# Side-chain swaps in a nanobody against a Geodermatophilaceae metal-binding protein

The surface this nanobody covers on its target, a metal-binding protein from Geodermatophilaceae, combines a largely nonpolar patch of beta strands with a proline-rich C-terminal tail. However plausible they look, the structures and binding effects described here are all computed, not measured.

Target sequence: MSRRPVPGGDAGGPLVALCVGHRCAALRRLAGTADGVDQLAEAVRHTTGAVLVTADCLGRCDRAALAGLAHRSPGTGRPGPALWVSEVQTPERTAGLVAWVNAGGPGVAGTATDLPECLRAAVAGVGPPLRPA

Starting nanobody: QVQLVESGGGVVQPGRSLRLSCAASGFTFGDYSMGWYRQAPGKQRELVASINPDGGSTYYADSVKGRFTISRDNSKNTMYLQMNSLKPEDTAVYYCAKMYELGGTKFVEVWGQGTQVTVSS

This is the structural model for those sequences.
Amino acid sequence: MSRRPVPGGDAGGPLVALCVGHRCAALRRLAGTADGVDQLAEAVRHTTGAVLVTADCLGRCDRAALAGLAHRSPGTGRPGPALWVSEVQTPERTAGLVAWVNAGGPGVAGTATDLPECLRAAVAGVGPPLRPA
Amino acid sequence: QVQLVESGGGVVQPGRSLRLSCAASGFTFGDYSMGWYRQAPGKQRELVASINPDGGSTYYADSVKGRFTISRDNSKNTMYLQMNSLKPEDTAVYYCAKMYELGGTKFVEVWGQGTQVTVSS
């Protein structure tokens, strides 16, 4: 019994933090990816342990939609450090996010090693964990 | 799986009160900040009030300060919104939200299905 999900369904898995406010939505419309948030939400729903969290704006939303990518620990569900990826409104990076989630979020244990190249090329930095409390 | 179920909405006259409830399951409720959002027709969803995990810190939008009170009972996995002195402009679907935060930015993980509040004479 040394390893199992916490009761209440937390197997751990990828977390995506995404901006969805007016400015980020406008960037997606201009890039031709207006349905990208829904596609990502669908991928999250079908991936064990995946979590999508959203905010209106994550900074310079007049120029770039941002995403944070992290892993949540099995048992606790607490996210680790986030890799921040810029300009995720593009078709290639939208598809890359969806693929990364569908694959179970490989390579985000403090590194960008197994990210799709379009995401890896756009990593802007590593940030502290999102806090549930 | 995480579930949030709102209740307590309805149709009321201006100046009356309603109390909304949000029943939460599928996560350790006392570990998370929670919030109430609302969305009027044709408008963006907006944060109305939020409350930290132990209930000691709250936030209110200017439009509801002094009229609305957020609270939580962690032993019952339930959050509440007491809405007094309701006005027609409070008419909206009200959503419960499970939240994370980073650097003052609030992220929503899960929305409830929403409960309709209609304030009309």
């Amino acid at each position: 019994m040394s390893r199992r999900p916490v009761p209440g369904g937390d197997a751990g898995g990828p977390l995506v933090a995404l901006c969805v406010g007016h400015r980020c939505a406008a960037l997606r419309r201009l890039a031709g990816t207006a349905d990208g948030v829904d596609q990502l939400a669908e991928a999250v729903r079908h991936t064990t342990g995946a979590v999508l969290v959203t905010a209106d704006c994550l900074g310079r939303c007049d120029r770039a939609a941002l995403a944070g990518l992290a892993h949540r620990s099995p048992g606790t569900g607490r996210p680790g450090p986030a890799l921040w990826v810029s300009e995720v409104q593009t078709p290639e990076r939208t598809a890359g996010l969806v693929a990364w989630v569908n694959a179970g979020g490989p390579g985000v244990a403090g590194t960008a090693t197994d990210l799709p190249e379009c995401l890896r090329a756009a990593v802007a930095g590593v940030g502290p964990p999102l806090r549930p409390a | 799986q995480v579930q949030l179920v709102e209740s307590g909405g309805g149709v009321v006259q201006p100046g009356r009160s309603l109390r909304l409830s949000c029943a939460a399951s599928g996560f350790t409720f006392g570990d998370y900040s929670m919030g109430w959002y609302r969305q009027a027709p044709g408008k963006q969803r907006e944060l109305v009030a939020s409350i930290n995990p132990d209930g000691g810190s709250t936030y209110y939008a200017d439009s509801v300060k002094g009229r609305f009170t957020i609270s939580r009972d962690n032993s019952k996995n339930t959050m509440y919104l007491q809405m007094n002195s309701l006005k027609p402009e409070d008419t909206a679907v009200y959503y419960c939200a499970k939240m994370y935060e980073l650097g003052g930015t609030k992220f929503v993980e899960v929305w409830g299905q929403g409960t309709q509040v209609t304030v009309s004479s």

Numbering is sequential along each chain and follows no antibody scheme. The binder's CDR3 spans the target's strands around Val53 and its tail from Pro128 onward, while CDR1 and CDR2 meet the tail's tip. Each round makes one swap in the parent sequence, meaning the best design so far.

## Round 1: T105V

With T105V, the predicted grip on the target neither tightens nor loosens appreciably, so the parent sequence stays. Thr105 in CDR3 only grazes target Ala55, Cys57 and Leu58, and valine does the same, suggesting that the hydroxyl matters little. Binder Leu102 picks up a contact with target Trp84, without evident benefit.

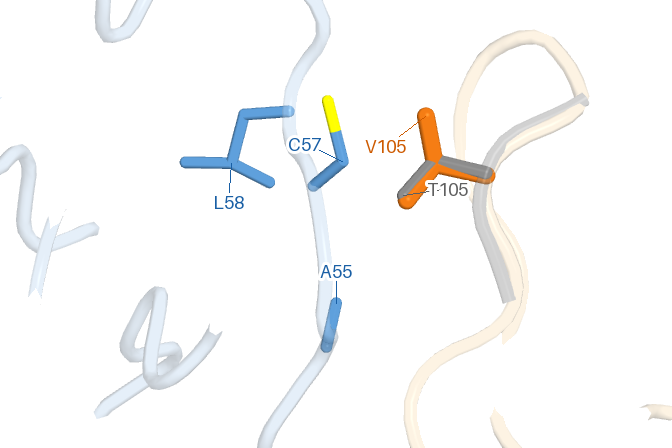
T105V near target Ala55, Cys57 and Leu58, with the old side chain gray, the new one orange and target residues blue. These views use one predicted model apiece and draw its polar contacts as dashes; the discussion ignores those that don't recur across predictions.

## Round 2: L102I

The L102I variant's predicted affinity falls sharply, and the swap is dropped. Leu102 in CDR3 rests against Pro128 and Leu130 of the target's tail, whereas the isoleucine variant cannot be placed reliably. The two side chains are equal in size and similarly greasy, so the likely problem is shape: isoleucine branches closer to the backbone.

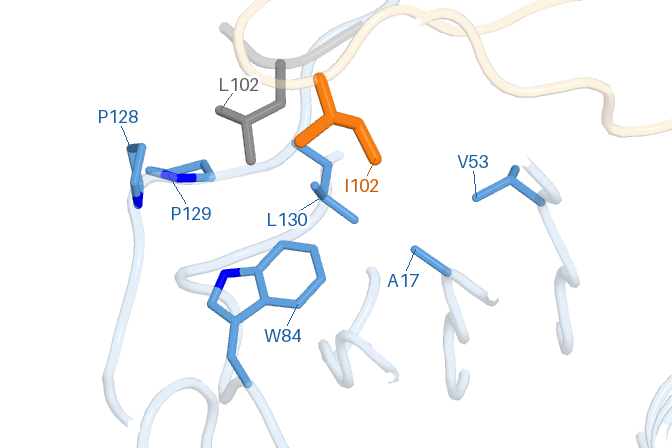
L102I with target Trp84, Pro128, Pro129 and Leu130.

## Round 3: L102F

If the binder takes L102F, its complex is expected to form far less readily. Leucine's fit against target Pro128 and Leu130 gives way to an uncertain binding mode. Since both an isomer and a larger aromatic ring fare badly, hydrophobicity alone seems insufficient here, and Leu102 stays.

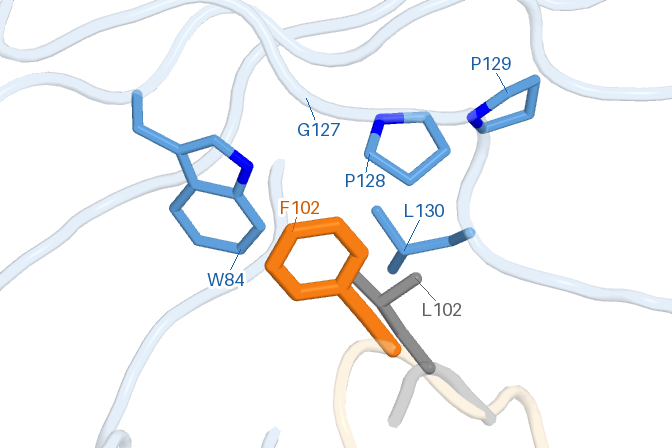
L102F beside target Trp84 and the stretch from Gly127 to Leu130.

## Round 4: F107T

The modelled effect of F107T is greatly reduced engagement relative to the parent sequence. Phe107 in CDR3 lies across target Ala17, Val53, Thr54, Ala55, Leu58 and Leu130, bridging the strands and the tail. Threonine is probably too small and polar to cover that patch. No dependable complex emerges, and phenylalanine is kept.

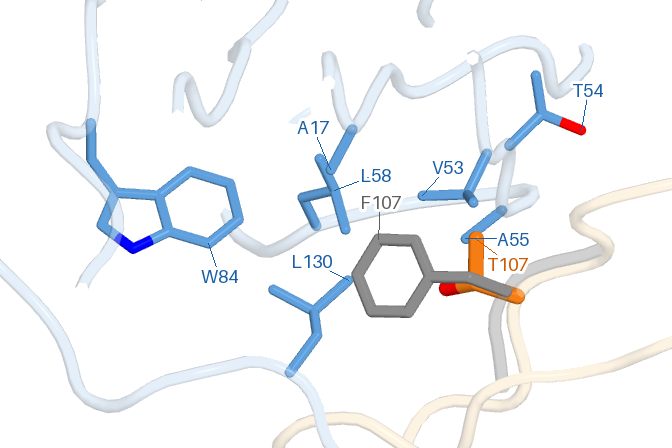
F107T laid onto the parent's pose, with target Ala17, Val53, Leu58 and Leu130.

## Round 5: Y100M

The binding outlook for Y100M is predicted to be strongly negative. Tyr100 in CDR3 nestles among target Val53, Pro79, Leu130, Arg131 and Pro132, but with methionine the binder's position becomes unclear. Aromatic rings stack well on prolines, and a flexible chain may be a poor substitute for that flat face. Tyrosine stays.

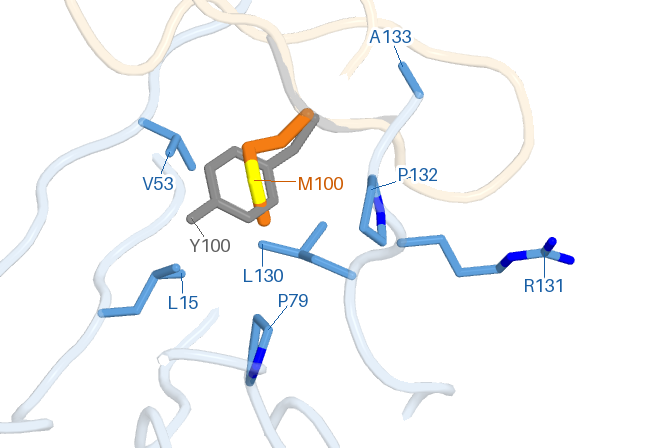
Y100M among target Val53, Pro79, Leu130, Arg131 and Pro132.

## Round 6: E109I

With E109I, the computed grip loosens drastically, and the parent sequence stands. Glu109 in CDR3 leans on target Val51 and Val53, so a nonpolar replacement looks reasonable on paper. Yet the variant has no trustworthy placement, and the original contacts do not explain why.

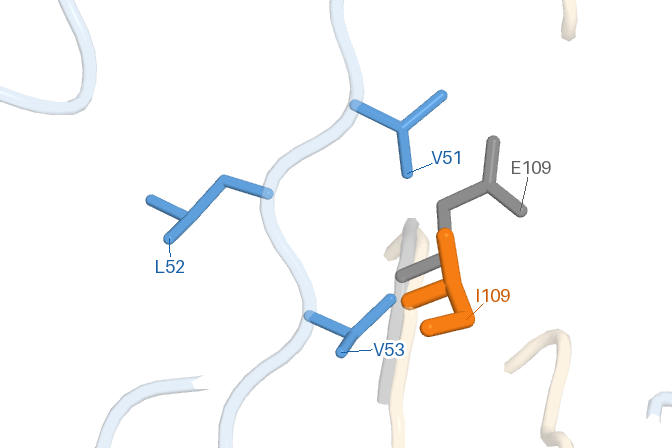
E109I superposed on the parent's pose, beside target Val51, Leu52 and Val53.

## Round 7: E109V

The E109V variant's predicted affinity drops steeply, so it too is set aside. Glutamate's contacts with target Val51 and Val53 again give way to an unresolved arrangement. Valine is smaller than isoleucine, which argues against excess bulk as the sole problem.

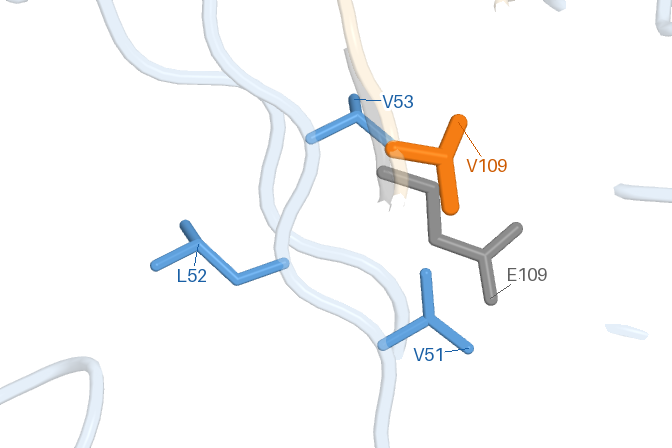
E109V laid onto the parent's pose, facing target Val51, Leu52 and Val53.

## Round 8: E109L

If the binder carries E109L, the complex is expected to form much less readily. Leucine lacks the beta branch of isoleucine and valine, yet it also yields no convincing fit at target Val51 and Val53. All three remove the carboxylate, so glutamate's charge, polarity or reach may support the loop in ways the contacts do not show. Glu109 remains.

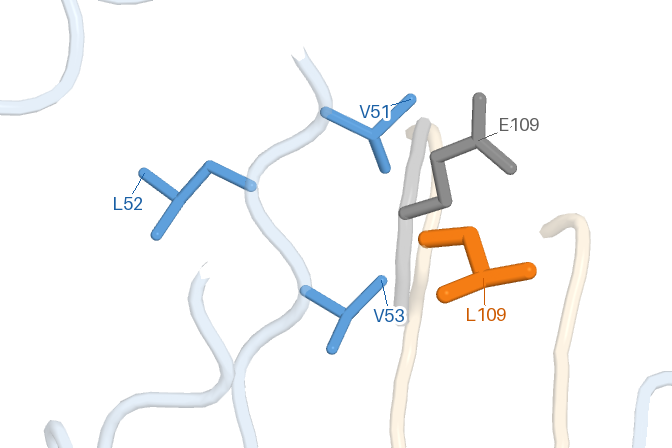
E109L overlaid on the parent's pose along target Val51, Leu52 and Val53.

## Round 9: F107S

The predicted effect of F107S is far weaker engagement than the parent sequence offers, and it is discarded. The ring that covers the target from Ala17 and Val53 across to Leu130 is gone, leaving the binding geometry in doubt. Together with threonine, serine points to a need for a large nonpolar surface here.

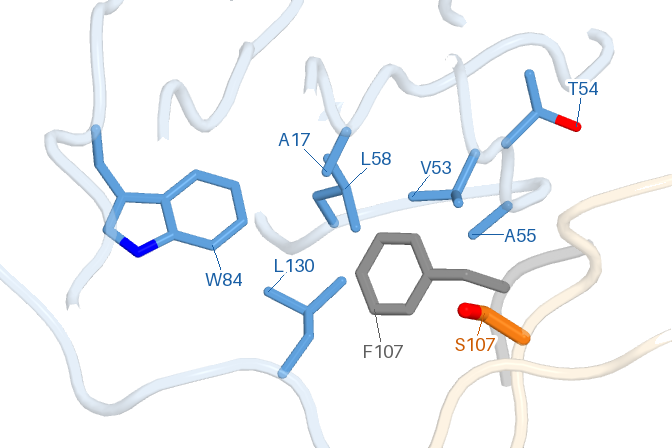
F107S placed on the parent's pose, with target Ala17, Val53, Ala55 and Leu130.

## Round 10: Y100I

For Y100I, the computed binding outlook is very poor, so tyrosine is retained. The variant gives no reliable counterpart to tyrosine's contacts around target Pro79 and Pro132. Flexible methionine and branched isoleucine both fall short, which suggests that the ring, its hydroxyl or both matter.

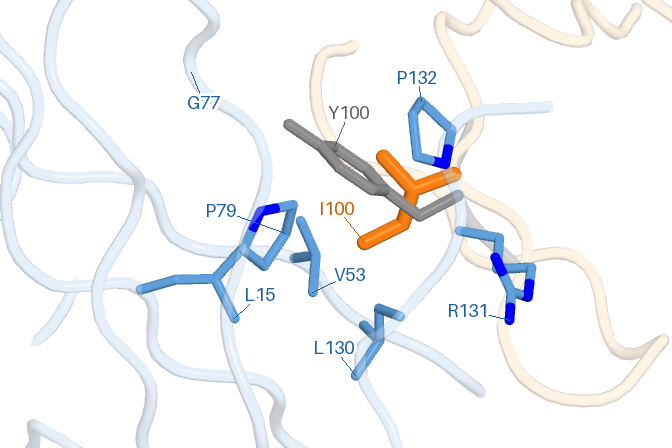
Y100I laid onto the parent's pose, among target Leu15, Val53, Pro79 and Pro132.

## Round 11: Y32I

With Y32I, the modelled grip loosens severely, and the swap is not kept. Tyr32 in CDR1 sits against target Pro132, while the isoleucine variant finds no well-defined seat. This may be another pairing of an aromatic ring with proline that an aliphatic side chain cannot reproduce.

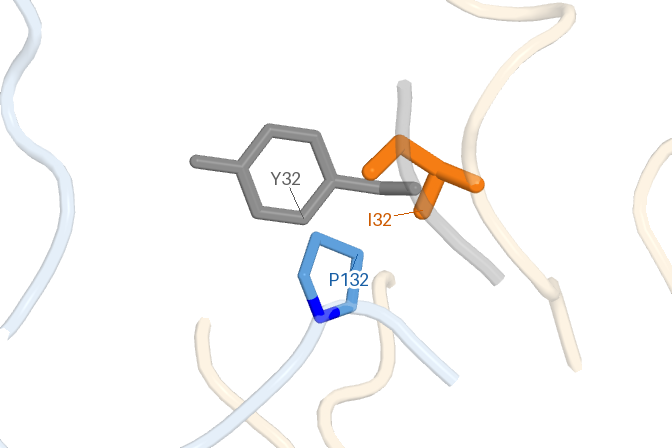
Y32I next to target Pro132.

## Round 12: G55D

The G55D variant's predicted affinity increases, and it becomes the parent sequence. Neither glycine nor aspartate at this CDR2 position makes lasting contact with the target, so any benefit is probably indirect. Aspartate might restrict the loop's motion or complement the arginine-rich target at a distance.

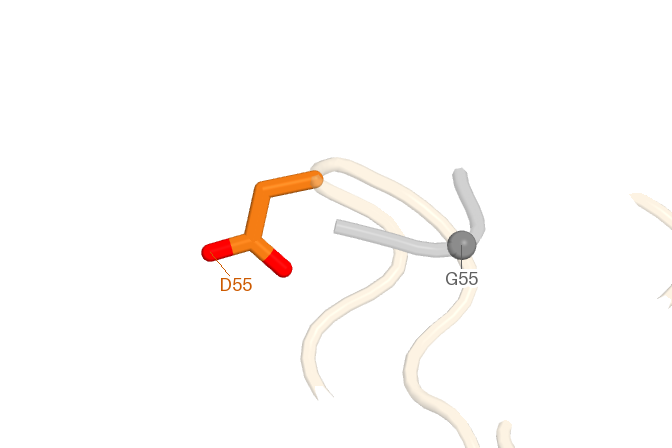
G55D with the old binder laid onto the new pose and no target residue close enough to draw.

## Round 13: M99L

If the binder adds M99L, its complex is expected to form more readily, and the swap is carried forward with G55D. Both methionine and leucine at this CDR3 position merely brush target Pro132, so the contacts leave the gain unexplained. The less flexible leucine may help steady neighbouring binder Tyr100.

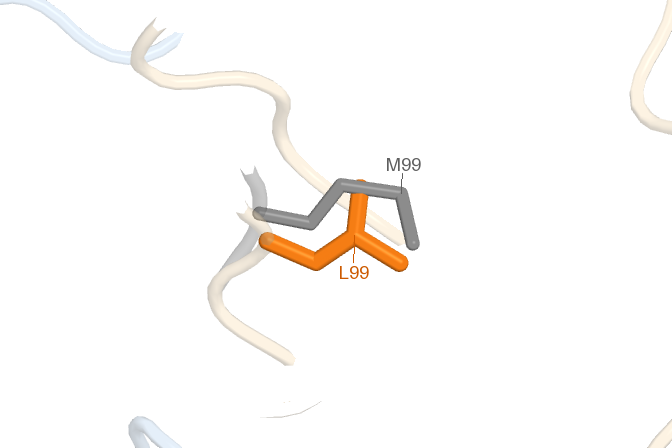
M99L in close-up, with no target residue near enough to be drawn.

## Round 14: G30S

The modelled effect of G30S is engagement comparable to the parent sequence, which stays as it is. This CDR1 position has no persistent target contact before or after the swap, and it apparently tolerates a small polar side chain.

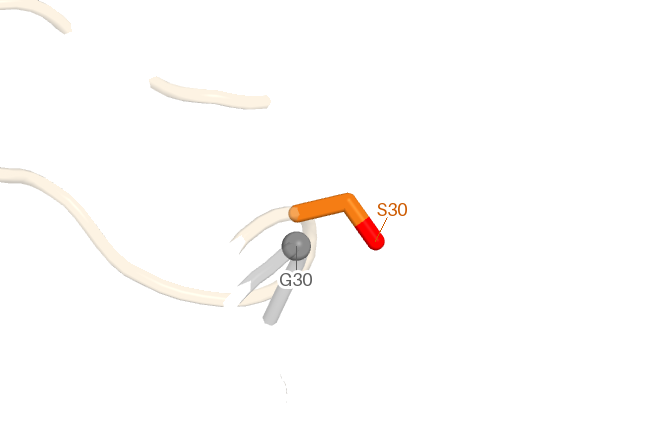
G30S, with no target residue within drawing range.

## Round 15: N52D

The predicted binding outlook for N52D is heavily negative, so asparagine stays. Binder Asn52 in CDR2 only skims target Ala133, yet with aspartate the complex cannot be modelled with confidence. Ala133 ends the target chain shown, so repulsion from a terminal carboxylate is one possibility. Another is that the loop needs the amide as a hydrogen-bond donor.

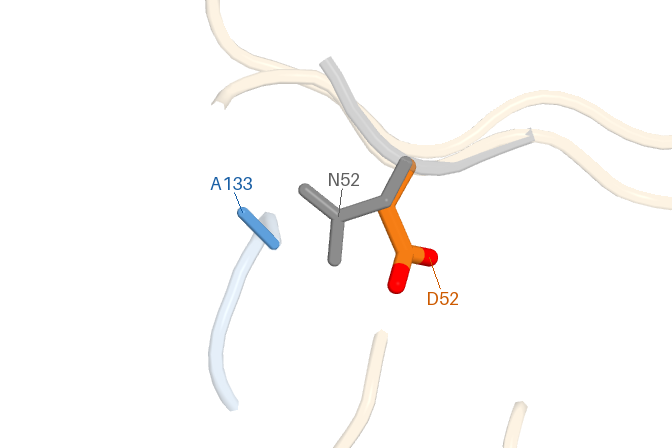
N52D overlaid on the parent's pose, near target Ala133.

## Round 16: G104D

With G104D, the predicted grip tightens, and the swap joins G55D and M99L in the parent sequence. Neither residue at this CDR3 position touches the target consistently. A stiffer loop or long-range charge attraction could account for the gain, but the contacts establish neither.

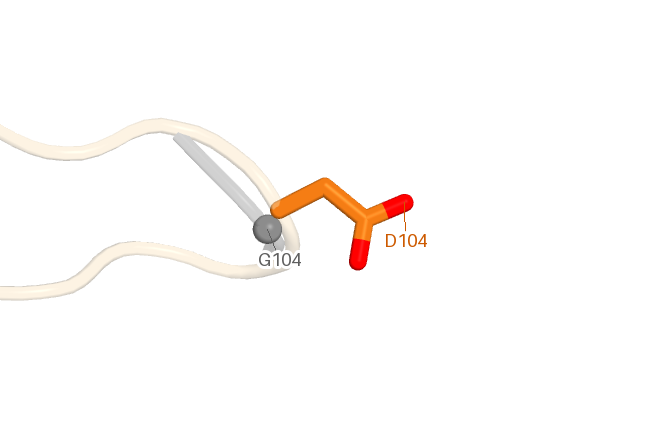
G104D, with no target residue close enough to appear.

## Round 17: E101W

The E101W variant's computed affinity decreases, and the parent sequence is kept. This CDR3 position retains its backbone hydrogen bond to target Arg131, and tryptophan adds packing against target Ala133. Binder Ser33 also gains a hydrogen bond to the backbone of target Pro132, but binder Leu102 loses its contact with target Leu130. That loss, or the missing negative charge, may outweigh the additions.

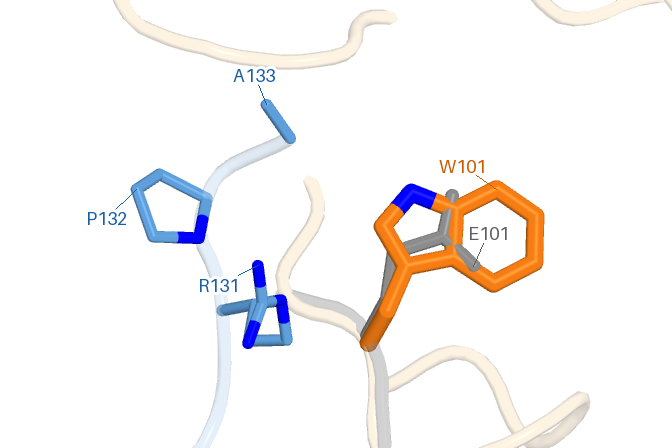
E101W alongside target Arg131, Pro132 and Ala133.

## The best design and what the target wants

The best design combines G55D, M99L and G104D. It is predicted to bind far better than the start, with moderate confidence in the modelled interface.

Final sequence: QVQLVESGGGVVQPGRSLRLSCAASGFTFGDYSMGWYRQAPGKQRELVASINPDDGSTYYADSVKGRFTISRDNSKNTMYLQMNSLKPEDTAVYYCAKLYELGDTKFVEVWGQGTQVTVSS

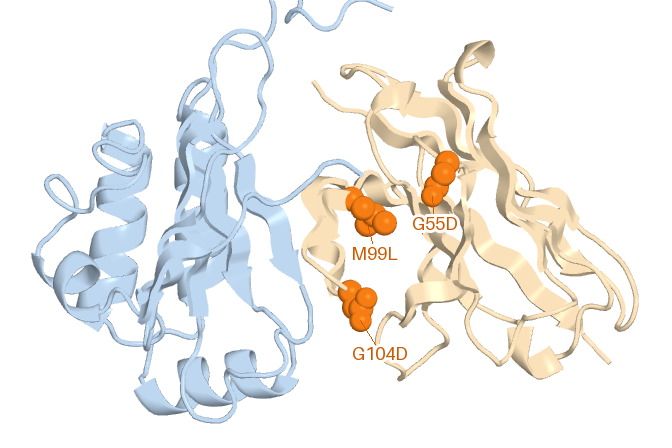
The final complex, with the target pale blue, the binder pale orange and the G55D, M99L and G104D side chains as orange spheres.

Relative to the start, binder Tyr100 packs against target Leu15 and no longer against Arg131, and binder Leu102 adds target Trp84. Framework Gln44 no longer rests on target His22.

The predictions favor an interface carried mainly by CDR3: a broad phenylalanine at 107 over the target's strands, tyrosine at 100 among its prolines, leucine's particular shape at 102, and glutamate at 109 despite its nonpolar neighbours. In CDR1, they favor aromatic Tyr32 against target Pro132. Backbone hydrogen bonds join binder Ser33, Glu101 and Val108 to target Pro132, Arg131 and Thr54, respectively.

Around that core, the predictions favor leucine at binder position 99 and aspartate at 55 and 104, all with little or no direct contact. They argue against shrinking the aromatic residues, reshaping Leu102, making position 109 aliphatic, putting tryptophan at 101, or placing aspartate at 52 beside the end of the target's tail.